# Substitutions in an antibody Fv modelled against a HicA family toxin

The target was a type II toxin-antitoxin system HicA family toxin from Leuconostoc mesenteroides.

Target sequence: MSKFEKKVAKMRNNPQGWGIDDLRPVFERYGFVEGPANPGSHVSFSHPKLEKINTIPVHKPIKPVYVKQLIDQIDYLEENKLCVI

Starting Fv, with heavy (HC) and light (LC) chains each numbered sequentially: VH: EVQLQESGPSLVKPSQTLSLTCSVTGDVEYVNSVSWIRKFPGNKLEYMGYIFDDGDINYHPSLKSRISITRDTSKNQHYLQLSSVTTEDTATYYCANFDLLYWGEGTLVTVSA VL: DIVLTQSPATLSVTPGDSVSLSCRASQSISKFLHWYQQKSHESPRLLIKYASNLLSGIPSRFSGSGSGTDFTLSINSVETEDFGMYFCQQSQSLPYTFGGGTKLEIK

Here is the predicted structure of the unmutated complex.
């Protein structure tokens, strides 16, 4: 189990208390692209296989809903890779 | 799926306040920030501003003195108010999520005496 | 404000033709340019995000390219359902802005 898989498992079990510096490497590992800097204290992540753009307020702690949404998107991406033969 | 629907008066008199409601249904957790956009006669689109779920609000600079974007999270509703309207505010008004993926159907508001 | 200039204003074609629509930005917007389709009496529909990323469910005959200031939406073999307005939109900086649109119409 990679360090990213371990981190995703921790986030799935407890989506509380994470910061943007915890989420950014996970977004990058799973192929998301960070959008432009926004002076409104938000960051955007998009994935070419997903329709929704994740726009997240960066103040700590990140609301659990955003962590849960990332985990759901990762699960979707992995599930579709398992269905590709 | 997520659905957005604009509602409010279709006719507003000059100098009055235009008030619209955006109702969000379906997977509402995916629409936690709302943008307002309007389309003028002649197909010109204008991004009016947004409200984000952390209370961050941004307005187009040309509207800042007249616009108010608010929300009621318990009702999954967002509100647009534009004060001191003129005939130049006649447009189709849309609400959308922040990344402009999910749009409402739009509502035509005519400003006329 | 970043001005997006779309050309041509109107493009008249026969189904089966291939077309390219231009969007130019008044300053660099990197890849933060998005394309929308709007048919009569409908809301805008996002086709392409970040210059070249085709959204799920959009036909593969649509493609986007460009970076910086010059962007292109291409449609290979236009179908009758493709006629309508096309808008570009930038998200590099607030306020977000739209281009003036290109009308794709049947010849």
């Amino acid at each position: 189990m990679s360090k990213f898989e371990k981190k995703v498992a921790k986030m799935r079990n407890n989506p509380q208390g994470w910061g943007i510096d915890d989420l950014r490497p996970v977004f990058e590992r799973y192929g998301f692209v960070e959008g432009p800097a926004n002076p409104g204290s938000h960051v955007s992540f998009s994935h070419p296989k997903l329709e929704k753009i994740n726009t997240i307020p960066v103040h700590k702690p990140i609301k659990p809903v955003y962590v849960k949404q990332l985990i759901d998107q990762i699960d979707y991406l992995e599930e579709n890779k398992l269905c590709v033969i | 799926e997520v659905q957005l629907q604009e509602s409010g008066p279709s006719l507003v008199k000059p100098s009055q306040t235009l008030s619209l409601t955006c109702s969000v249904t379906g997977d509402v957790e995916y629409v936690n920030s709302v943008s307002w956009i309007r389309k003028f006669p002649g197909n010109k689109l204008e991004y009016m501003g947004y409200i984000f779920d952390d209370g961050d609000i941004n307005y187009h600079p040309s509207l800042k003195s007249r616009i108010s974007i608010t929300r009621d999270t318990s009702k999954n509703q967002h509100y647009l108010q534009l004060s001191s309207v003129t005939t130049e505010d006649t447009a189709t008004y849309y609400c959308a999520n922040f990344d402009l993926l999910y749009w409402g159907e739009g509502t035509l508001v005519t400003v006329s005496a | 404000d970043i001005v997006l200039t779309q050309s041509p204003a109107t493009l008249s074609v026969t189904p089966g033709d291939s077309v390219s629509l231009s969007c130019r930005a008044s300053q660099s917007i990197s890849k933060f340019l998005h394309w929308y389709q709007q048919k009569s009496h409908e809301s805008p529909r996002l086709l392409i995000k970040y210059a070249s990323n085709l959204l799920s469910g959009i036909p593969s005959r649509f493609s986007g390219s460009g970076s910086g200031t010059d962007f292109t939406l291409s449609i290979n073999s236009v179908e009758t359902e493709d006629f309508g307005m096309y808008f570009c939109q930038q998200s590099q900086s607030l306020p977000y802005t739209f281009g003036g649109g290109t009308k794709l119409e049947i010849k």

All structures and effects reported here were computational predictions, not measurements.

## 1. HC L101R

HC L101, in CDR-H3, lay against target loop residues E51 and K52. Replacing it with arginine was expected to hurt greatly, and the starting Fv remained the working design. The complex could no longer be modelled reliably. A long, positive side chain may have been hard to accommodate beside target K52, even with E51 nearby.

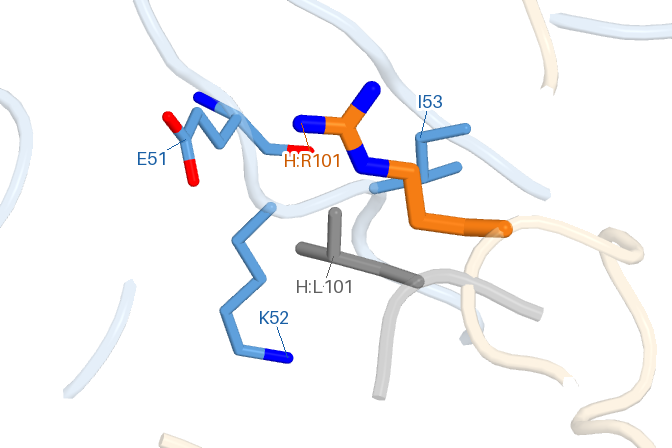
HC L101R near target E51, K52 and I53, with the old side chain gray, the new one orange and target residues blue. These views use one predicted model apiece and draw its polar contacts as dashes; the text counts only contacts that most of the models share.

## 2. HC L100I

The neighbouring CDR-H3 residue, HC L100, had no consistent contact with the target. Isoleucine here was expected to help greatly, and this became the working design.

I100 made no consistent contact either. Elsewhere, LC K49 gained a hydrogen bond to target S46, while LC S56 drew back from target E51. An indirect effect on loop shape was possible, but the contacts did not explain so large a gain.

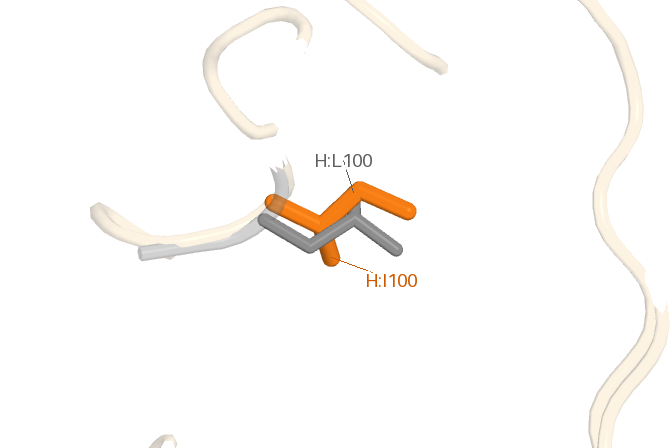
HC L100I, with no target residue close enough to be drawn.

## 3. LC K31R/F32L

In CDR-L1, LC K31 grazed target V33, and LC F32 rested on target G35 and P36. Together, the substitutions were expected to hurt badly, so neither was kept.

R31 only brushed target P36, and L32 held P36 but lost G35. LC L94 reached target P39, but hydrogen bonds disappeared from HC D56 to target H42 and from LC K49 to the target backbone at H47 and L50. Leucine may have covered the glycine-proline surface less well than a flat ring, though the two effects could not be separated.

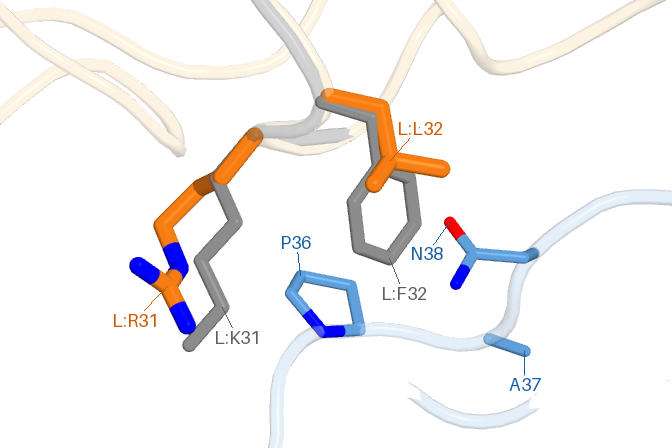
LC K31R/F32L near target P36, A37 and N38, with the old binder laid onto the new pose.

## 4. LC F32W/S56Y

This design enlarged the ring at LC F32, over target G35 and P36, and put tyrosine at LC S56, a CDR-L2 residue just within reach of target E51. The pair was expected to hurt severely and was dropped.

The binder shifted on the target. W32 touched only P36, while Y56 met target K49, L50 and E51. HC D27 gained a salt bridge to target K52, and HC Y30 a hydrogen bond to target Q73. However, HC L101 left target E51, and the hydrogen bonds from HC D56 to target H42 and LC K49 to target S46 broke. The added bulk may have displaced a better arrangement.

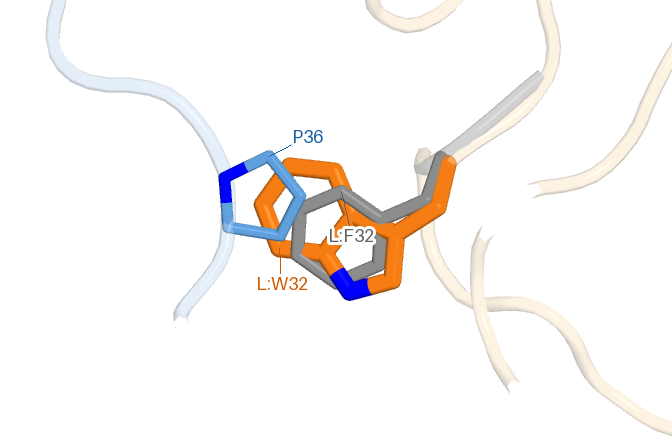
LC F32W near target P36, with the old binder laid onto the new pose.

## 5. LC F32W

Tryptophan alone replaced the phenylalanine lying on target G35 and P36. Even without S56Y, it was expected to hurt greatly, and F32 stayed.

W32 retained both contacts, but HC D53 packed less closely with target K63, and the hydrogen bonds from HC D56 to target H42 and LC K49 to target S46 were again lost. The site seemed to suit a ring of phenylalanine's size, with a larger one perhaps disturbing the fit farther away.

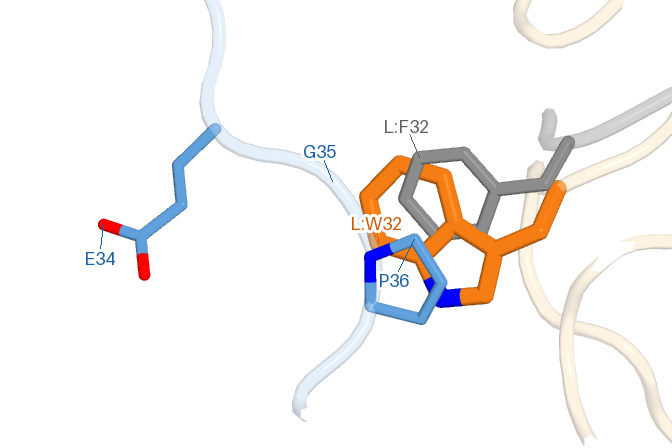
LC F32W beside target E34, G35 and P36.

## 6. LC K31F

LC K31, with its marginal contact to target V33, became phenylalanine. This was expected to make little difference and was not adopted. The ring settled against V33, a reasonable hydrophobic pairing, while HC D53 lost its packing with target K63. Extra contact at this edge apparently offered no net benefit.

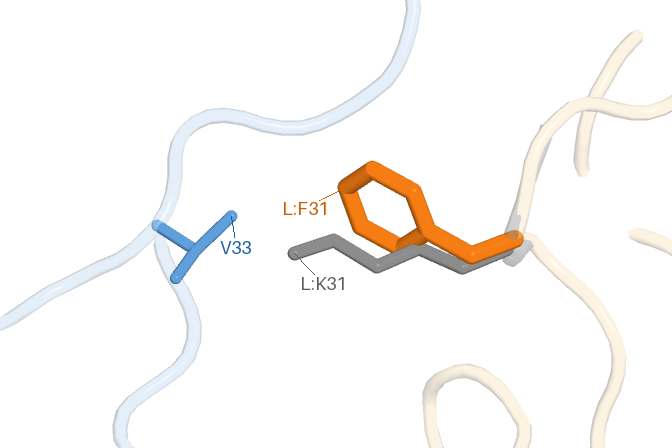
LC K31F beside target V33.

## 7. HC D53K

HC D53, in CDR-H2, formed a salt bridge and a backbone hydrogen bond with target K63, hydrogen-bonded to target Y66, and lay against both. Reversing its charge was expected to hurt greatly, so aspartate was retained. No dependable binding pose emerged. Lysine probably turned attraction to K63 into repulsion, and it could not accept a hydrogen bond from Y66.

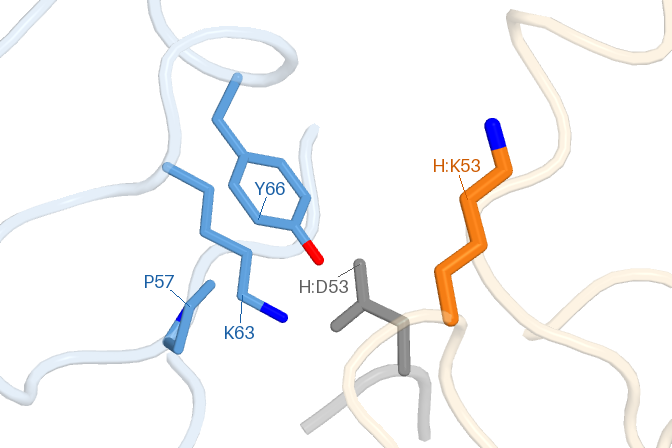
HC D53K near target P57, K63 and Y66.

## 8. HC L101P

Proline replaced the CDR-H3 leucine that leaned on target E51 and K52. The substitution was expected to help and joined L100I in the working design.

P101 touched only E51. HC D99 gained a backbone-to-backbone hydrogen bond with target I53, and both HC D99 and HC N32 bonded to the backbone of target T55. The HC D56 bond to target H42 and the HC F98 contact with T55 were lost. Compact and uncharged, unlike arginine, proline may have held CDR-H3 in a shape that paired well with the target backbone.

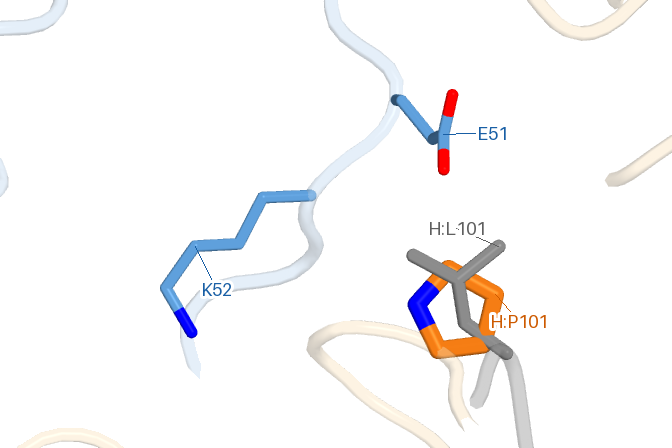
HC L101P beside target E51 and K52.

## 9. HC F52N

The CDR-H2 ring of HC F52 covered target strand residues H42 and T55. Asparagine in its place was expected to hurt substantially and was discarded.

N52 touched and hydrogen-bonded to H42 but no longer reached T55. H42 also lost its hydrogen bond with HC D54 and its contact with HC D56. A small polar group apparently could not replace a broad face spanning both target residues.

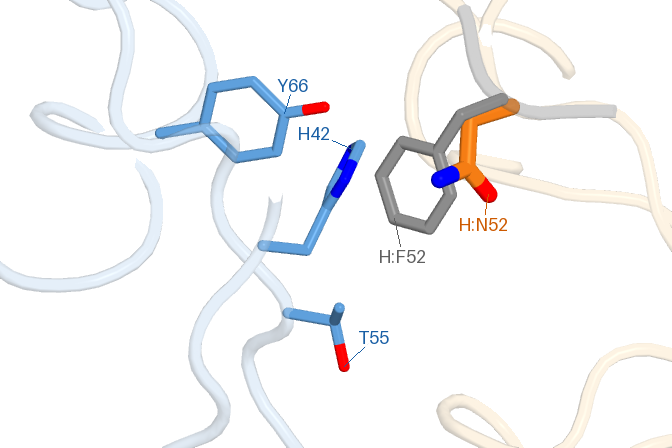
HC F52N near target H42, T55 and Y66.

## 10. HC F52Q

The same ring, over target H42 and T55, was exchanged for glutamine. This too was expected to hurt, though less than asparagine, and F52 remained. Q52 contacted H42 alone, and HC D99 lost its packing with T55. The longer amide may have filled more of the space while still lacking an aromatic surface.

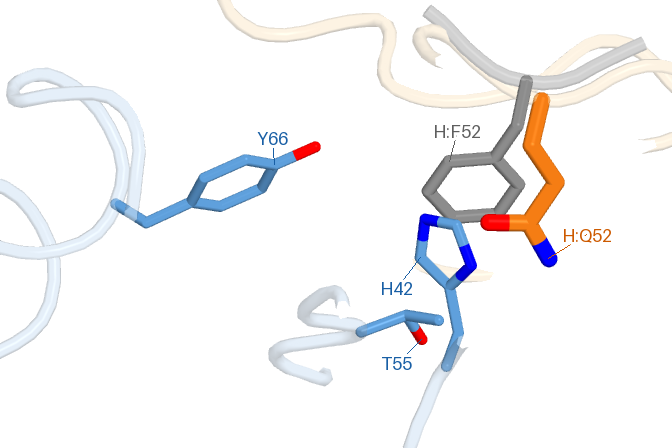
HC F52Q near target H42, T55 and Y66.

## 11. HC D99V

HC D99, in CDR-H3, lay against target I53 and T55. It paired its backbone with that of I53 and hydrogen-bonded to both the backbone and side chain of T55. Valine was expected to hurt severely and was not carried forward.

The prediction gave no trustworthy placement for the binder. Valine's side chain cannot form hydrogen bonds, so it probably left polar groups on the target strand without a partner.

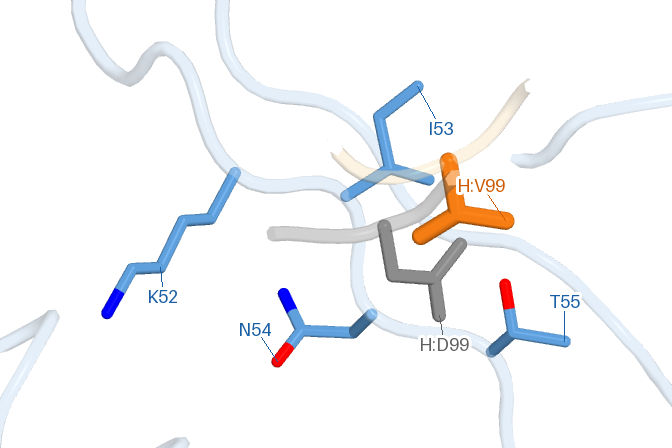
HC D99V near target K52, I53, N54 and T55.

## 12. HC S33Q, LC N53D

HC S33, in CDR-H1, had no regular target contact, while LC N53, in CDR-L2, sat against target P48. The combination S33Q/N53D was expected to help, and both substitutions entered the working design.

HC Q33 still had no regular contact, and LC D53 stayed on P48. The gains appeared at target K60, which formed a salt bridge with HC D56, and packing and a backbone hydrogen bond with HC D54. HC D99 lost packing with target T55, and LC K49 lost a bond to the target E51 backbone. Better pairing of acidic CDR-H2 with K60 may have contributed, but neither substitution could be credited individually.

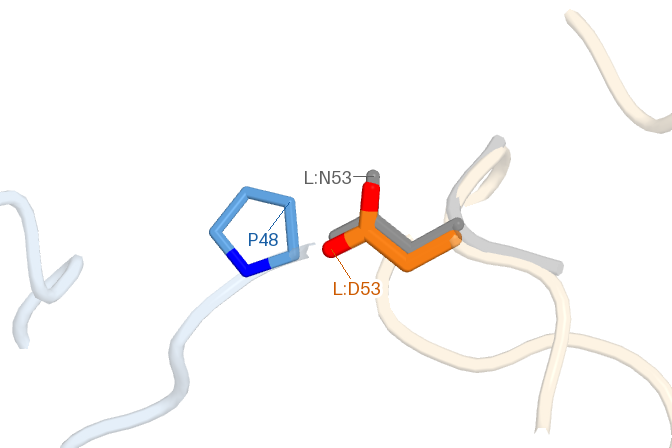
LC N53D beside target P48.

## 13. HC I100R

HC I100 by now lightly touched target E51 and K52. Arginine was expected to neither help nor hurt, so isoleucine stayed.

R100 hydrogen-bonded to target Q69 and lay against K52, bringing like charges together. In CDR-H2, HC D53 lost packing with target K63, while the HC D54 backbone bond and HC D56 salt bridge to target K60 disappeared. Gains and losses may have cancelled.

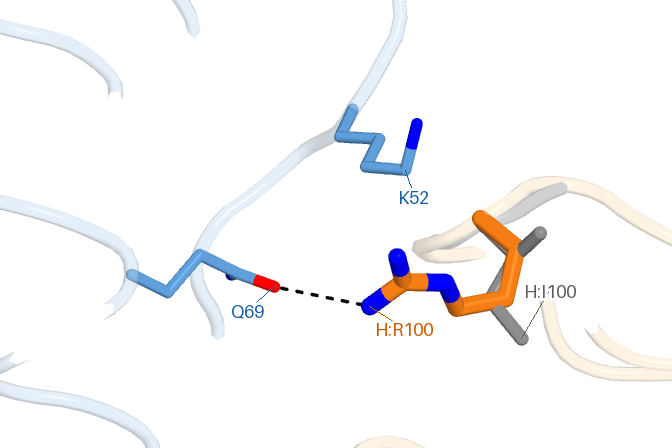
HC I100R near target K52 and Q69.

## 14. LC Q92H

LC Q92, in CDR-L3, skimmed target P36. With histidine there, binding was expected to stay about the same, and the working design was unchanged. H92 was just as marginal to P36, probably too peripheral for its ring to matter.

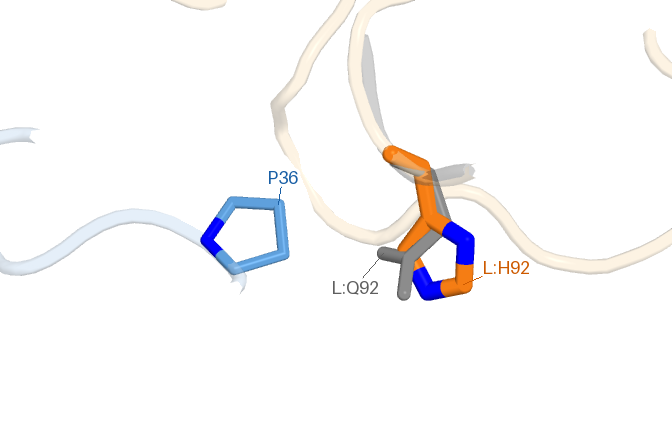
LC Q92H near target P36.

## 15. LC Q92D

Aspartate next replaced the glutamine at the fringe of target P36. The expected effect was again negligible, and Q92 was kept. D92 made the same faint contact and found no charged partner, suggesting that the position was largely indifferent among these polar residues.

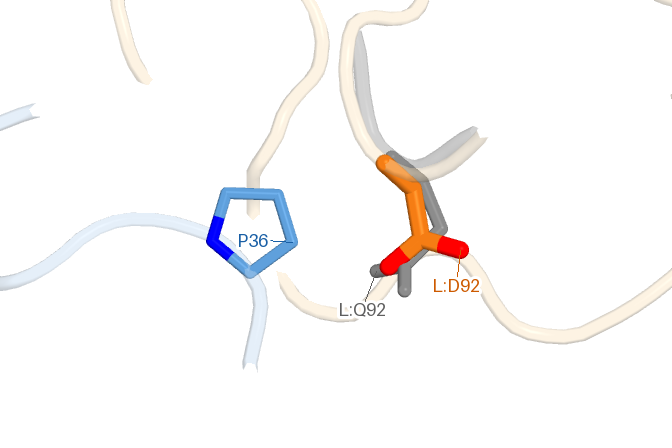
LC Q92D near target P36.

## 16. HC F52Y

Tyrosine added a hydroxyl to the ring covering target H42 and T55. It was expected to leave binding essentially unchanged and was not taken up.

Y52 preserved both contacts, although HC D53 lost packing with target K63 and HC D56 lost its salt bridge to target K60. Set beside the two amides, this suggested that the aromatic ring was what mattered.

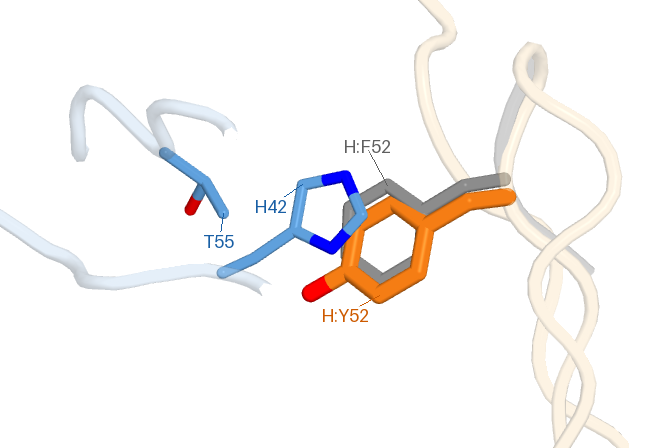
HC F52Y beside target H42 and T55.

## 17. LC S91V

LC S91, in CDR-L3, had only a glancing contact with target P36. No appreciable change was expected from valine, and serine remained. V91 came no closer to real packing, so its hydrophobic surface apparently had little to engage.

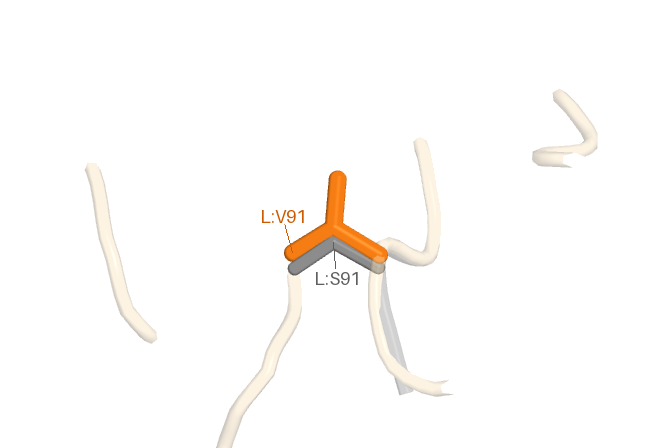
LC S91V, with no target residue close enough to be drawn.

## What the predictions favored

The best design carried HC S33Q/L100I/L101P and LC N53D. Its interface was modelled with confidence, and the substitutions together were expected to help greatly relative to the start.

Best design: VH: EVQLQESGPSLVKPSQTLSLTCSVTGDVEYVNQVSWIRKFPGNKLEYMGYIFDDGDINYHPSLKSRISITRDTSKNQHYLQLSSVTTEDTATYYCANFDIPYWGEGTLVTVSA VL: DIVLTQSPATLSVTPGDSVSLSCRASQSISKFLHWYQQKSHESPRLLIKYASDLLSGIPSRFSGSGSGTDFTLSINSVETEDFGMYFCQQSQSLPYTFGGGTKLEIK

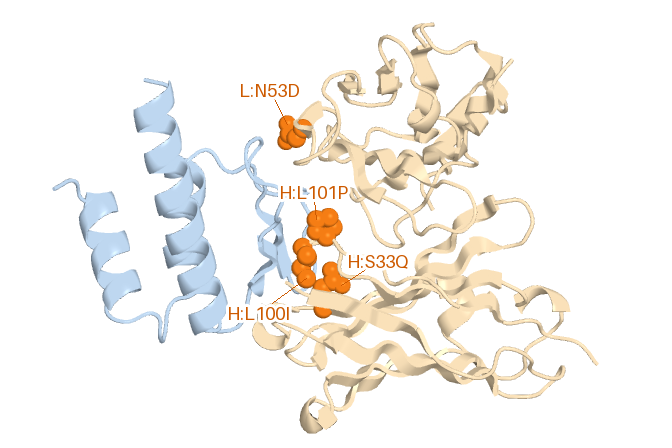
The whole final complex, with the target pale blue, the binder pale orange and side chains that differ from the start as orange spheres.

The predictions favored acidic CDR-H2 residues facing the target's lysines: HC D53 at K63 and Y66, and HC D54 and D56 at K60, although only D53 was tested directly. They also favored aspartate at HC 99, hydrogen-bonding along target I53 and T55, supported by proline at HC 101. At HC 100, isoleucine was preferred to leucine, and arginine did about as well as isoleucine.

Two patches suited aromatic rings: phenylalanine or tyrosine at HC 52 over target H42 and T55, and phenylalanine at LC 32 over target G35 and P36. LC K49 bonded to the target loop at S46, H47 and L50, and HC Y30 lay against the target helix at V65 and Q69, but neither was varied. The substitutions tried singly at LC 31, 91 and 92 offered no expected gain.

The choices to avoid, by these predictions, were lysine at HC 53, arginine at HC 101, valine at HC 99, an amide in place of the HC 52 ring, and tryptophan at LC 32.